Substitutions in an antibody Fv against nucleoredoxin-like protein 2

The target is nucleoredoxin-like protein 2 isoform X2 from Dinothrombium tinctorium.

Target sequence, possibly a single domain: MDLIENIQLVRKDGTQVSSSEVFSKQLIGFYFGAGWCAPCRIFTTLLADAYNQIKRDGHEFEIIYVSSDQNVQKFQSYFSELHGDWLAIPFRHEAIKALRQRFRIKGVPVLVIIRTDGTVITDEGRADIQAKGVHAFEHWISQAK

Starting Fv, numbered sequentially along each chain: VH: EVQLVESGGGLVQPKGSLKLSCAASGFIFSFYVMNWVRQAPGKGLEWVARIRPKSKGYVTYYADSVKDRFTISRDDSQSMLYLQMNNLKTEDTAMYYCVRGNSIYWGQGTSVTVSS VL: DIQMTQSPASLSASVGETVTITCRASGNIKNDLAWFQQKQGKSPQLLVYNANILLDGVPSRFSGSGSGTQYSLKINSLQPEDFGSYYCQHSYSFSVTFGGGTKLEIK

Structures and the effects of substitutions are all inferred from computational predictions, not measured.

Candidate 1 changes heavy-chain tyrosine 32 to phenylalanine, light-chain asparagine 31 to histidine and light-chain aspartate 32 to asparagine. It ranks far below the starting design, which remains the incumbent. No reliable complex emerges, but the substitutions remove the CDR-H1 hydroxyl that likely hydrogen-bonds to target Glu138 and the CDR-L1 charge that pairs with target Lys55. Either loss could matter.

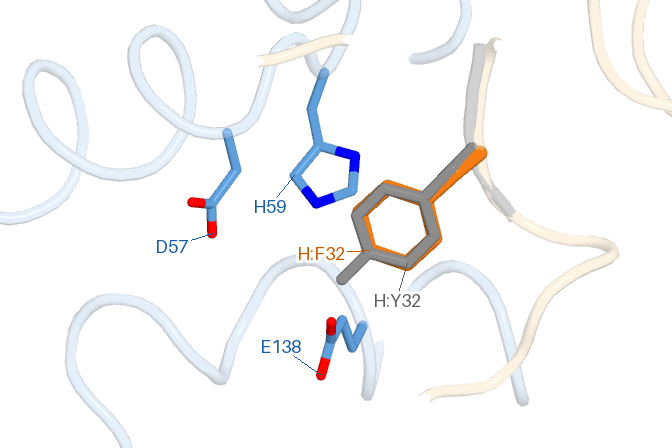
Heavy-chain tyrosine 32 (gray) to phenylalanine (orange), overlaid on the incumbent's pose, with target Asp57, His59 and Glu138 in blue. Only one of the repeated predictions is pictured each time, with dashes for its possible hydrogen bonds; the text follows the consensus of the predictions, so the two can differ.

Candidate 2 changes heavy-chain phenylalanine 31 to arginine and tyrosine 32 to isoleucine, both in CDR-H1. Computed binding drops sharply. In the incumbent, Phe31 lies against target Glu138, Ile141 and Ser142, and Tyr32 against target His59. Losing both rings probably removes that broad contact, although the new arrangement is too uncertain to inspect.

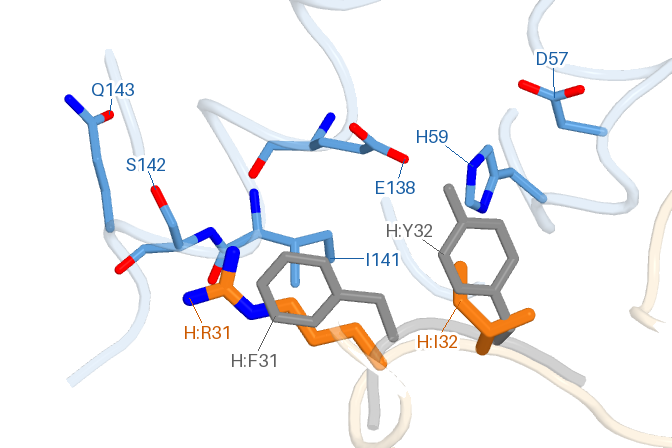
Heavy-chain phenylalanine 31 to arginine and tyrosine 32 to isoleucine, overlaid on the incumbent's pose near target His59, Glu138 and Ile141.

Candidate 3 changes light-chain asparagine 50 to leucine and leucine 55 to methionine in CDR-L2. It ranks higher and becomes the incumbent. Position 50 trades a hydrogen bond to the backbone of target Asn52 for packing, and Met55 keeps the contact with target Arg56. Heavy-chain Ile104 also gains contact with target Asp57. A closer fit is plausible, but neither substitution can be credited alone.

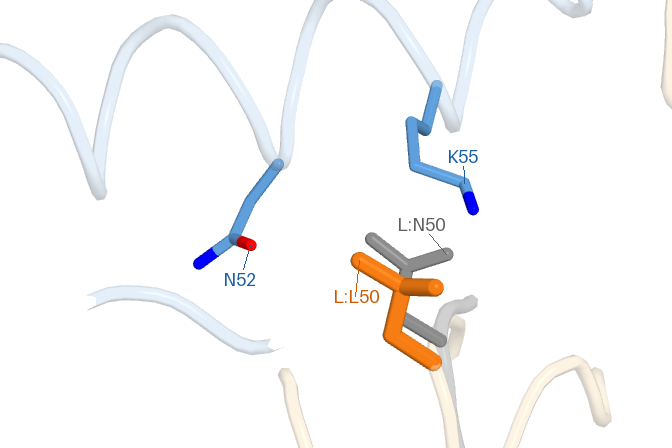
Light-chain asparagine 50 to leucine, beside target Asn52 and Lys55.

Candidate 4 pairs heavy-chain asparagine 102 to glutamine with light-chain tyrosine 49 to serine, and ranks much lower. In the incumbent, CDR-H3 Asn102 hydrogen-bonds to the backbone of target Lys55 and touches target Gly58, while framework Tyr49 rests on target Asn52 and Arg56. Glutamine may be too long or serine too small, but there is no dependable pose to check.

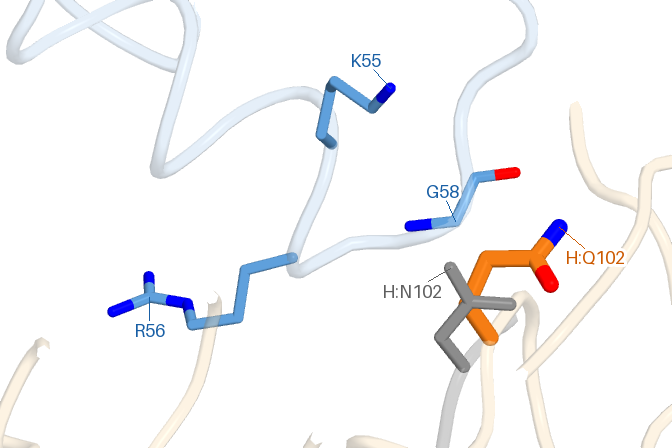
Heavy-chain asparagine 102 to glutamine, placed on the incumbent's pose with target Lys55, Arg56 and Gly58.

Candidate 5 changes heavy-chain phenylalanine 31 to tyrosine and serine 55 to glutamate. Computed binding is essentially unchanged, and the incumbent stays. Tyr31 still covers target Glu138 and Ile141 but loses Ser142. In CDR-H2, Glu55 keeps the hydrogen bond to target Gln26 and adds a salt bridge to target Arg115. The effects may cancel, or both may be small.

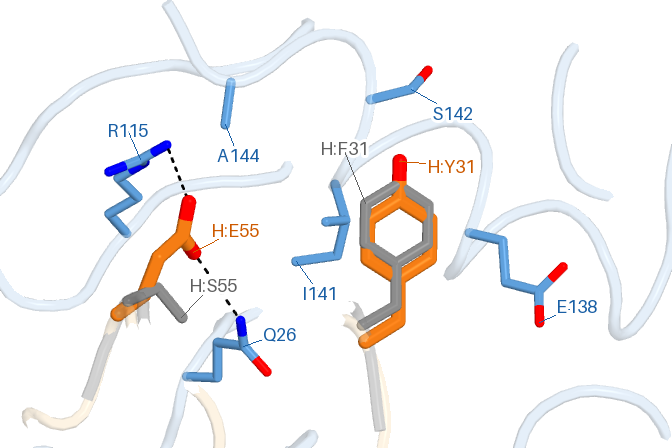
Heavy-chain phenylalanine 31 to tyrosine and serine 55 to glutamate, with target Gln26, Arg115, Glu138 and Ile141.

Candidate 6 changes light-chain tyrosine 49 to lysine and leucine 50 to valine. It ranks far lower and cannot be placed reliably. Both original residues touch target Asn52, and the tyrosine also meets target Arg56. Lysine would put a positive charge beside that arginine, and valine has less reach, so either could disturb the fit.

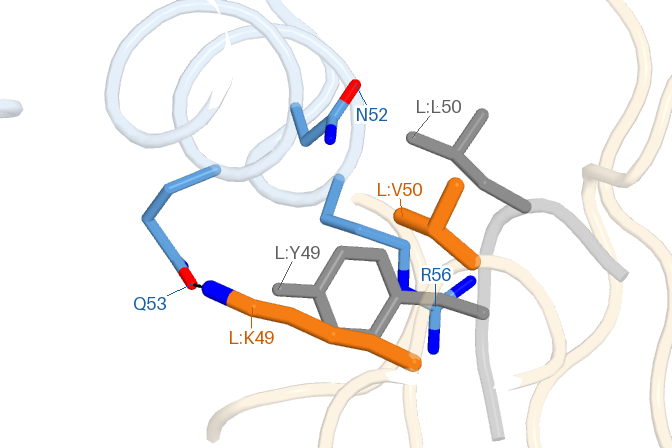
Light-chain tyrosine 49 to lysine and leucine 50 to valine, with target Asn52, Gln53 and Arg56.

Candidate 7 combines heavy-chain lysine 56 to leucine with light-chain lysine 30 to tyrosine and leucine 50 to asparagine. Computed binding rises greatly, and all three carry forward. In CDR-H2, Leu56 gives up hydrogen bonds to the backbone of target Ser24 and Lys25, but adds target Glu60 to its packing against Gln26. In CDR-L1, Tyr30 keeps contact with target Arg11 without the lysine's like charge, and light-chain Tyr92 gains a hydrogen bond to that arginine. The restored Asn50 hydrogen-bonds to target Asn52. Relieved repulsion is a likely contributor, though it is not isolated.

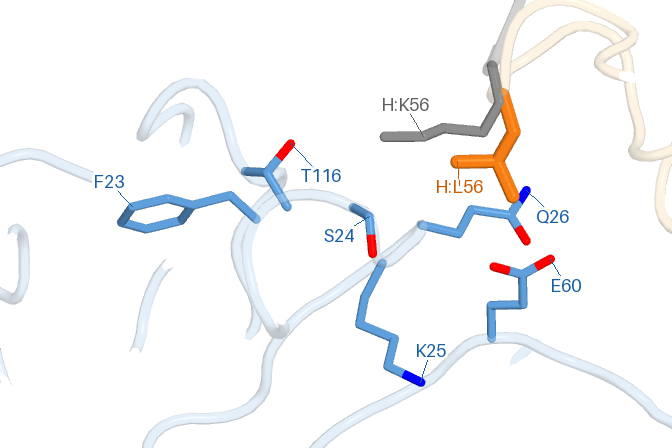
Heavy-chain lysine 56 to leucine, among target Ser24, Lys25, Gln26 and Glu60.

Candidate 8 changes heavy-chain tyrosine 32 to histidine, heavy-chain leucine 56 to isoleucine and light-chain isoleucine 53 to leucine. It ranks lower. His32 keeps the hydrogen bond to target Glu138 but no longer packs against it, and Ile56 loses target Glu60. Leu53 still touches target Asn52. A smaller ring and different branching may leave the fit looser.

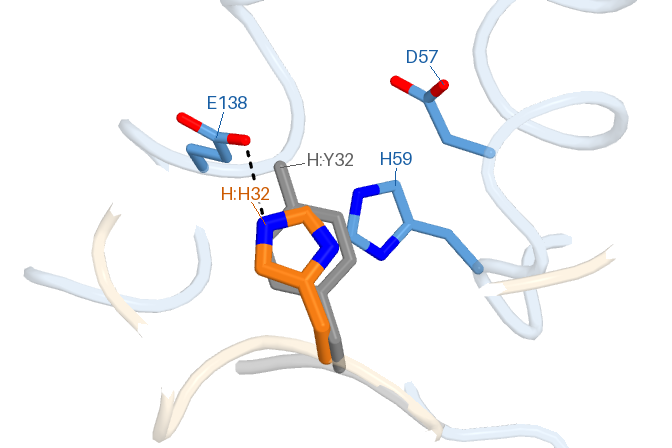
Heavy-chain tyrosine 32 to histidine, near target Asp57, His59 and Glu138.

Candidate 9 changes heavy-chain glycine 101 to histidine, light-chain methionine 55 to glutamate and light-chain tyrosine 92 to glutamate. Computed binding falls steeply. His101 presses on target Gly58, which the glycine only grazes, and Glu55 replaces packing with a salt bridge to target Arg56. In CDR-L3, however, Glu92 loses the tyrosine's hold on target Arg11. That loss, crowding in CDR-H3 or the cost of burying a charge may outweigh the new contacts.

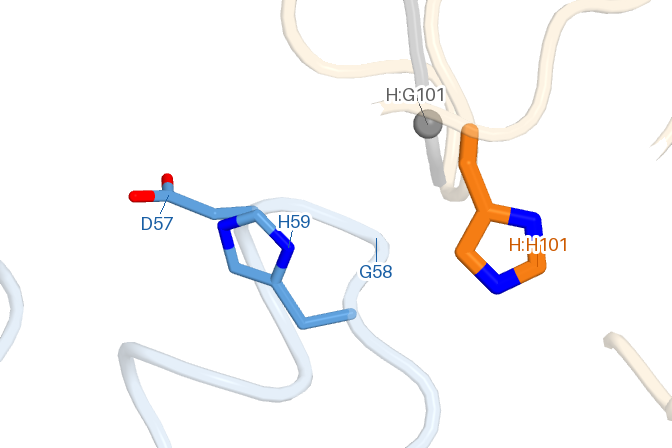
Heavy-chain glycine 101 to histidine, beside target Asp57, Gly58 and His59.

Candidate 10 combines heavy-chain phenylalanine 31 to tyrosine with light-chain tyrosine 30 to proline and tyrosine 49 to arginine. It ranks far below the incumbent, with no trustworthy pose. Tyr31 is tolerated in candidate 5, so suspicion falls on the light-chain substitutions. Proline removes the aromatic ring against target Arg11, and arginine puts a like charge where Tyr49 packs and hydrogen-bonds with target Arg56.

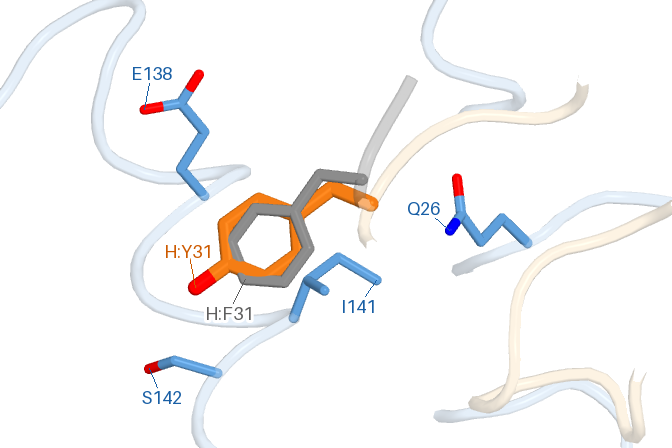
Heavy-chain phenylalanine 31 to tyrosine, with target Gln26, Glu138, Ile141 and Ser142.

Candidate 11 changes heavy-chain serine 103 to glycine in CDR-H3 and light-chain serine 93 to threonine in CDR-L3. Computed binding goes up, making this the incumbent. Neither position touches the target consistently, before or after. Heavy-chain Tyr32 gains contact with target Asp57, while heavy-chain Asn102 loses target Gly58. The contacts do not clearly explain the gain, which may reflect loop shape.

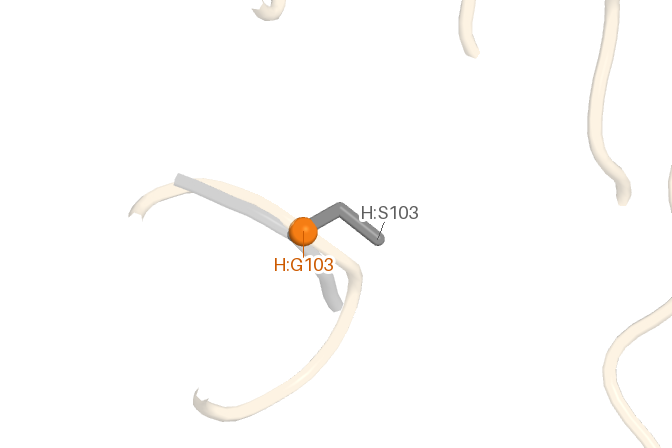
Heavy-chain serine 103 to glycine, with no target residue near enough to draw.

Candidate 12 pairs heavy-chain isoleucine 104 to aspartate with light-chain tyrosine 92 to isoleucine, and ranks much lower. In CDR-H3, packing against target Arg56 gives way to a negative charge near target Asp57, while Ile92 loses the hydrogen bond to target Arg11. The salt bridges from heavy-chain Arg100 to target Asp57 and light-chain Asp32 to target Lys55 also vanish, suggesting that the disruption spreads.

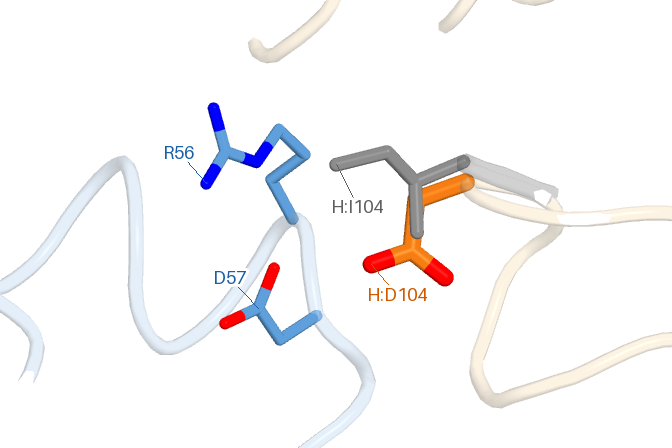
Heavy-chain isoleucine 104 to aspartate, beside target Arg56 and Asp57.

Candidate 13 changes heavy-chain asparagine 102 to proline and light-chain tyrosine 30 to glutamine. Computed binding goes down. Pro102 touches target Gly58 but cannot donate a hydrogen bond to the backbone of target Lys55, which also loses its salt bridge to light-chain Asp32. Gln30 still meets target Arg11, so the losses around the lysine may matter more.

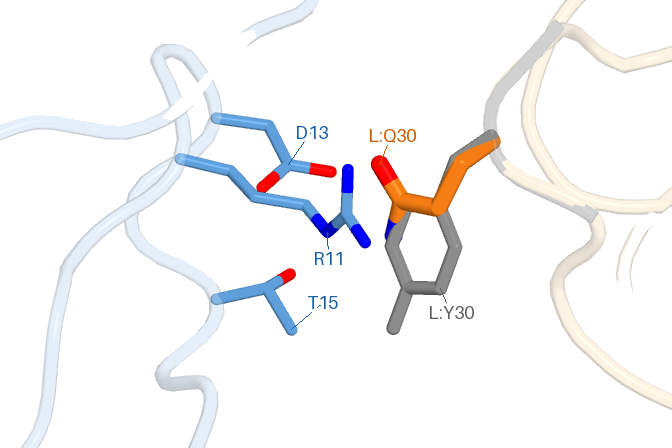
Light-chain tyrosine 30 to glutamine, near target Arg11, Asp13 and Thr15.

Candidate 14 changes heavy-chain phenylalanine 31 to asparagine and arginine 50 to threonine. It ranks far lower. Asn31 only brushes target Glu138 and Ile141, and CDR-H2 Thr50 loses a marginal contact with target Gly58. New hydrogen bonds form to target Arg56, but polar light-chain links to target Asn52, Lys55 and Asp85 disappear. Losing the ring may shift the whole Fv, though the arginine could also matter.

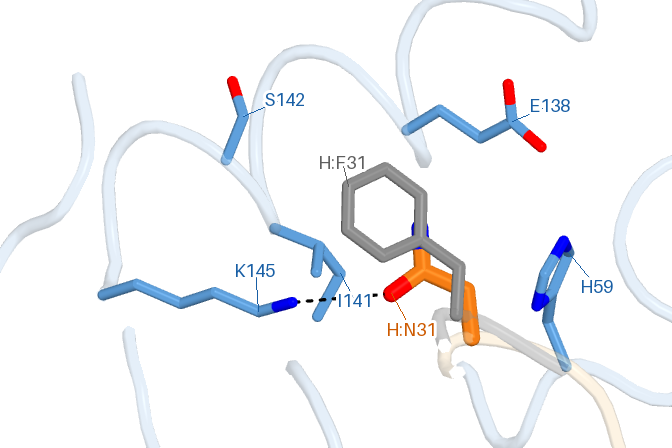
Heavy-chain phenylalanine 31 to asparagine, with target His59, Glu138, Ile141 and Ser142.

Candidate 11 is the best overall, ranking far above the start with a confidently predicted interface. It carries heavy-chain Leu56 and Gly103 and light-chain Tyr30, Met55 and Thr93.

Final Fv: VH: EVQLVESGGGLVQPKGSLKLSCAASGFIFSFYVMNWVRQAPGKGLEWVARIRPKSLGYVTYYADSVKDRFTISRDDSQSMLYLQMNNLKTEDTAMYYCVRGNGIYWGQGTSVTVSS VL: DIQMTQSPASLSASVGETVTITCRASGNIYNDLAWFQQKQGKSPQLLVYNANILMDGVPSRFSGSGSGTQYSLKINSLQPEDFGSYYCQHSYTFSVTFGGGTKLEIK

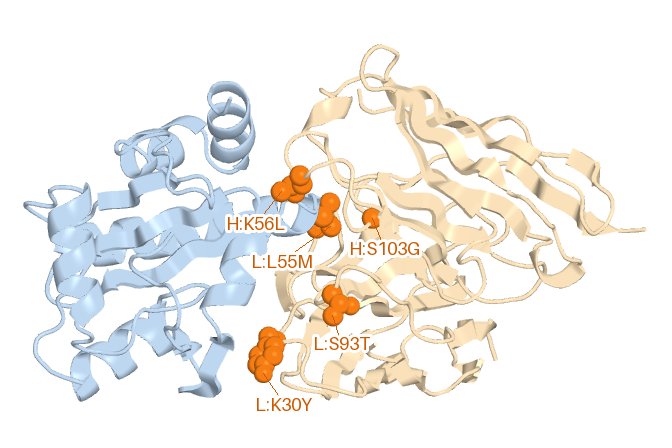
The final complex, with the target pale blue, the binder pale orange and side chains that differ from the start as orange spheres.

Because every candidate combines substitutions, preferences at single positions remain inferences. The predictions favor an aromatic ring at heavy-chain 31 against target Glu138 and Ile141, tyrosine at heavy-chain 32 to hydrogen-bond with target Glu138, and leucine at heavy-chain 56 against target Gln26 and Glu60. Target Arg56 appears best surrounded by bulky, uncharged side chains at heavy-chain 104 and light-chain 49 and 55, and target Arg11 by tyrosines at light-chain 30 and 92.

The predictions also favor keeping heavy-chain Arg100 paired with target Asp57, and both light-chain Asp32 and heavy-chain Asn102 engaged with target Lys55. They argue against removing interface aromatics, placing like charges near target Arg11, Arg56 or Asp57, and assuming that an extra salt bridge will raise computed binding.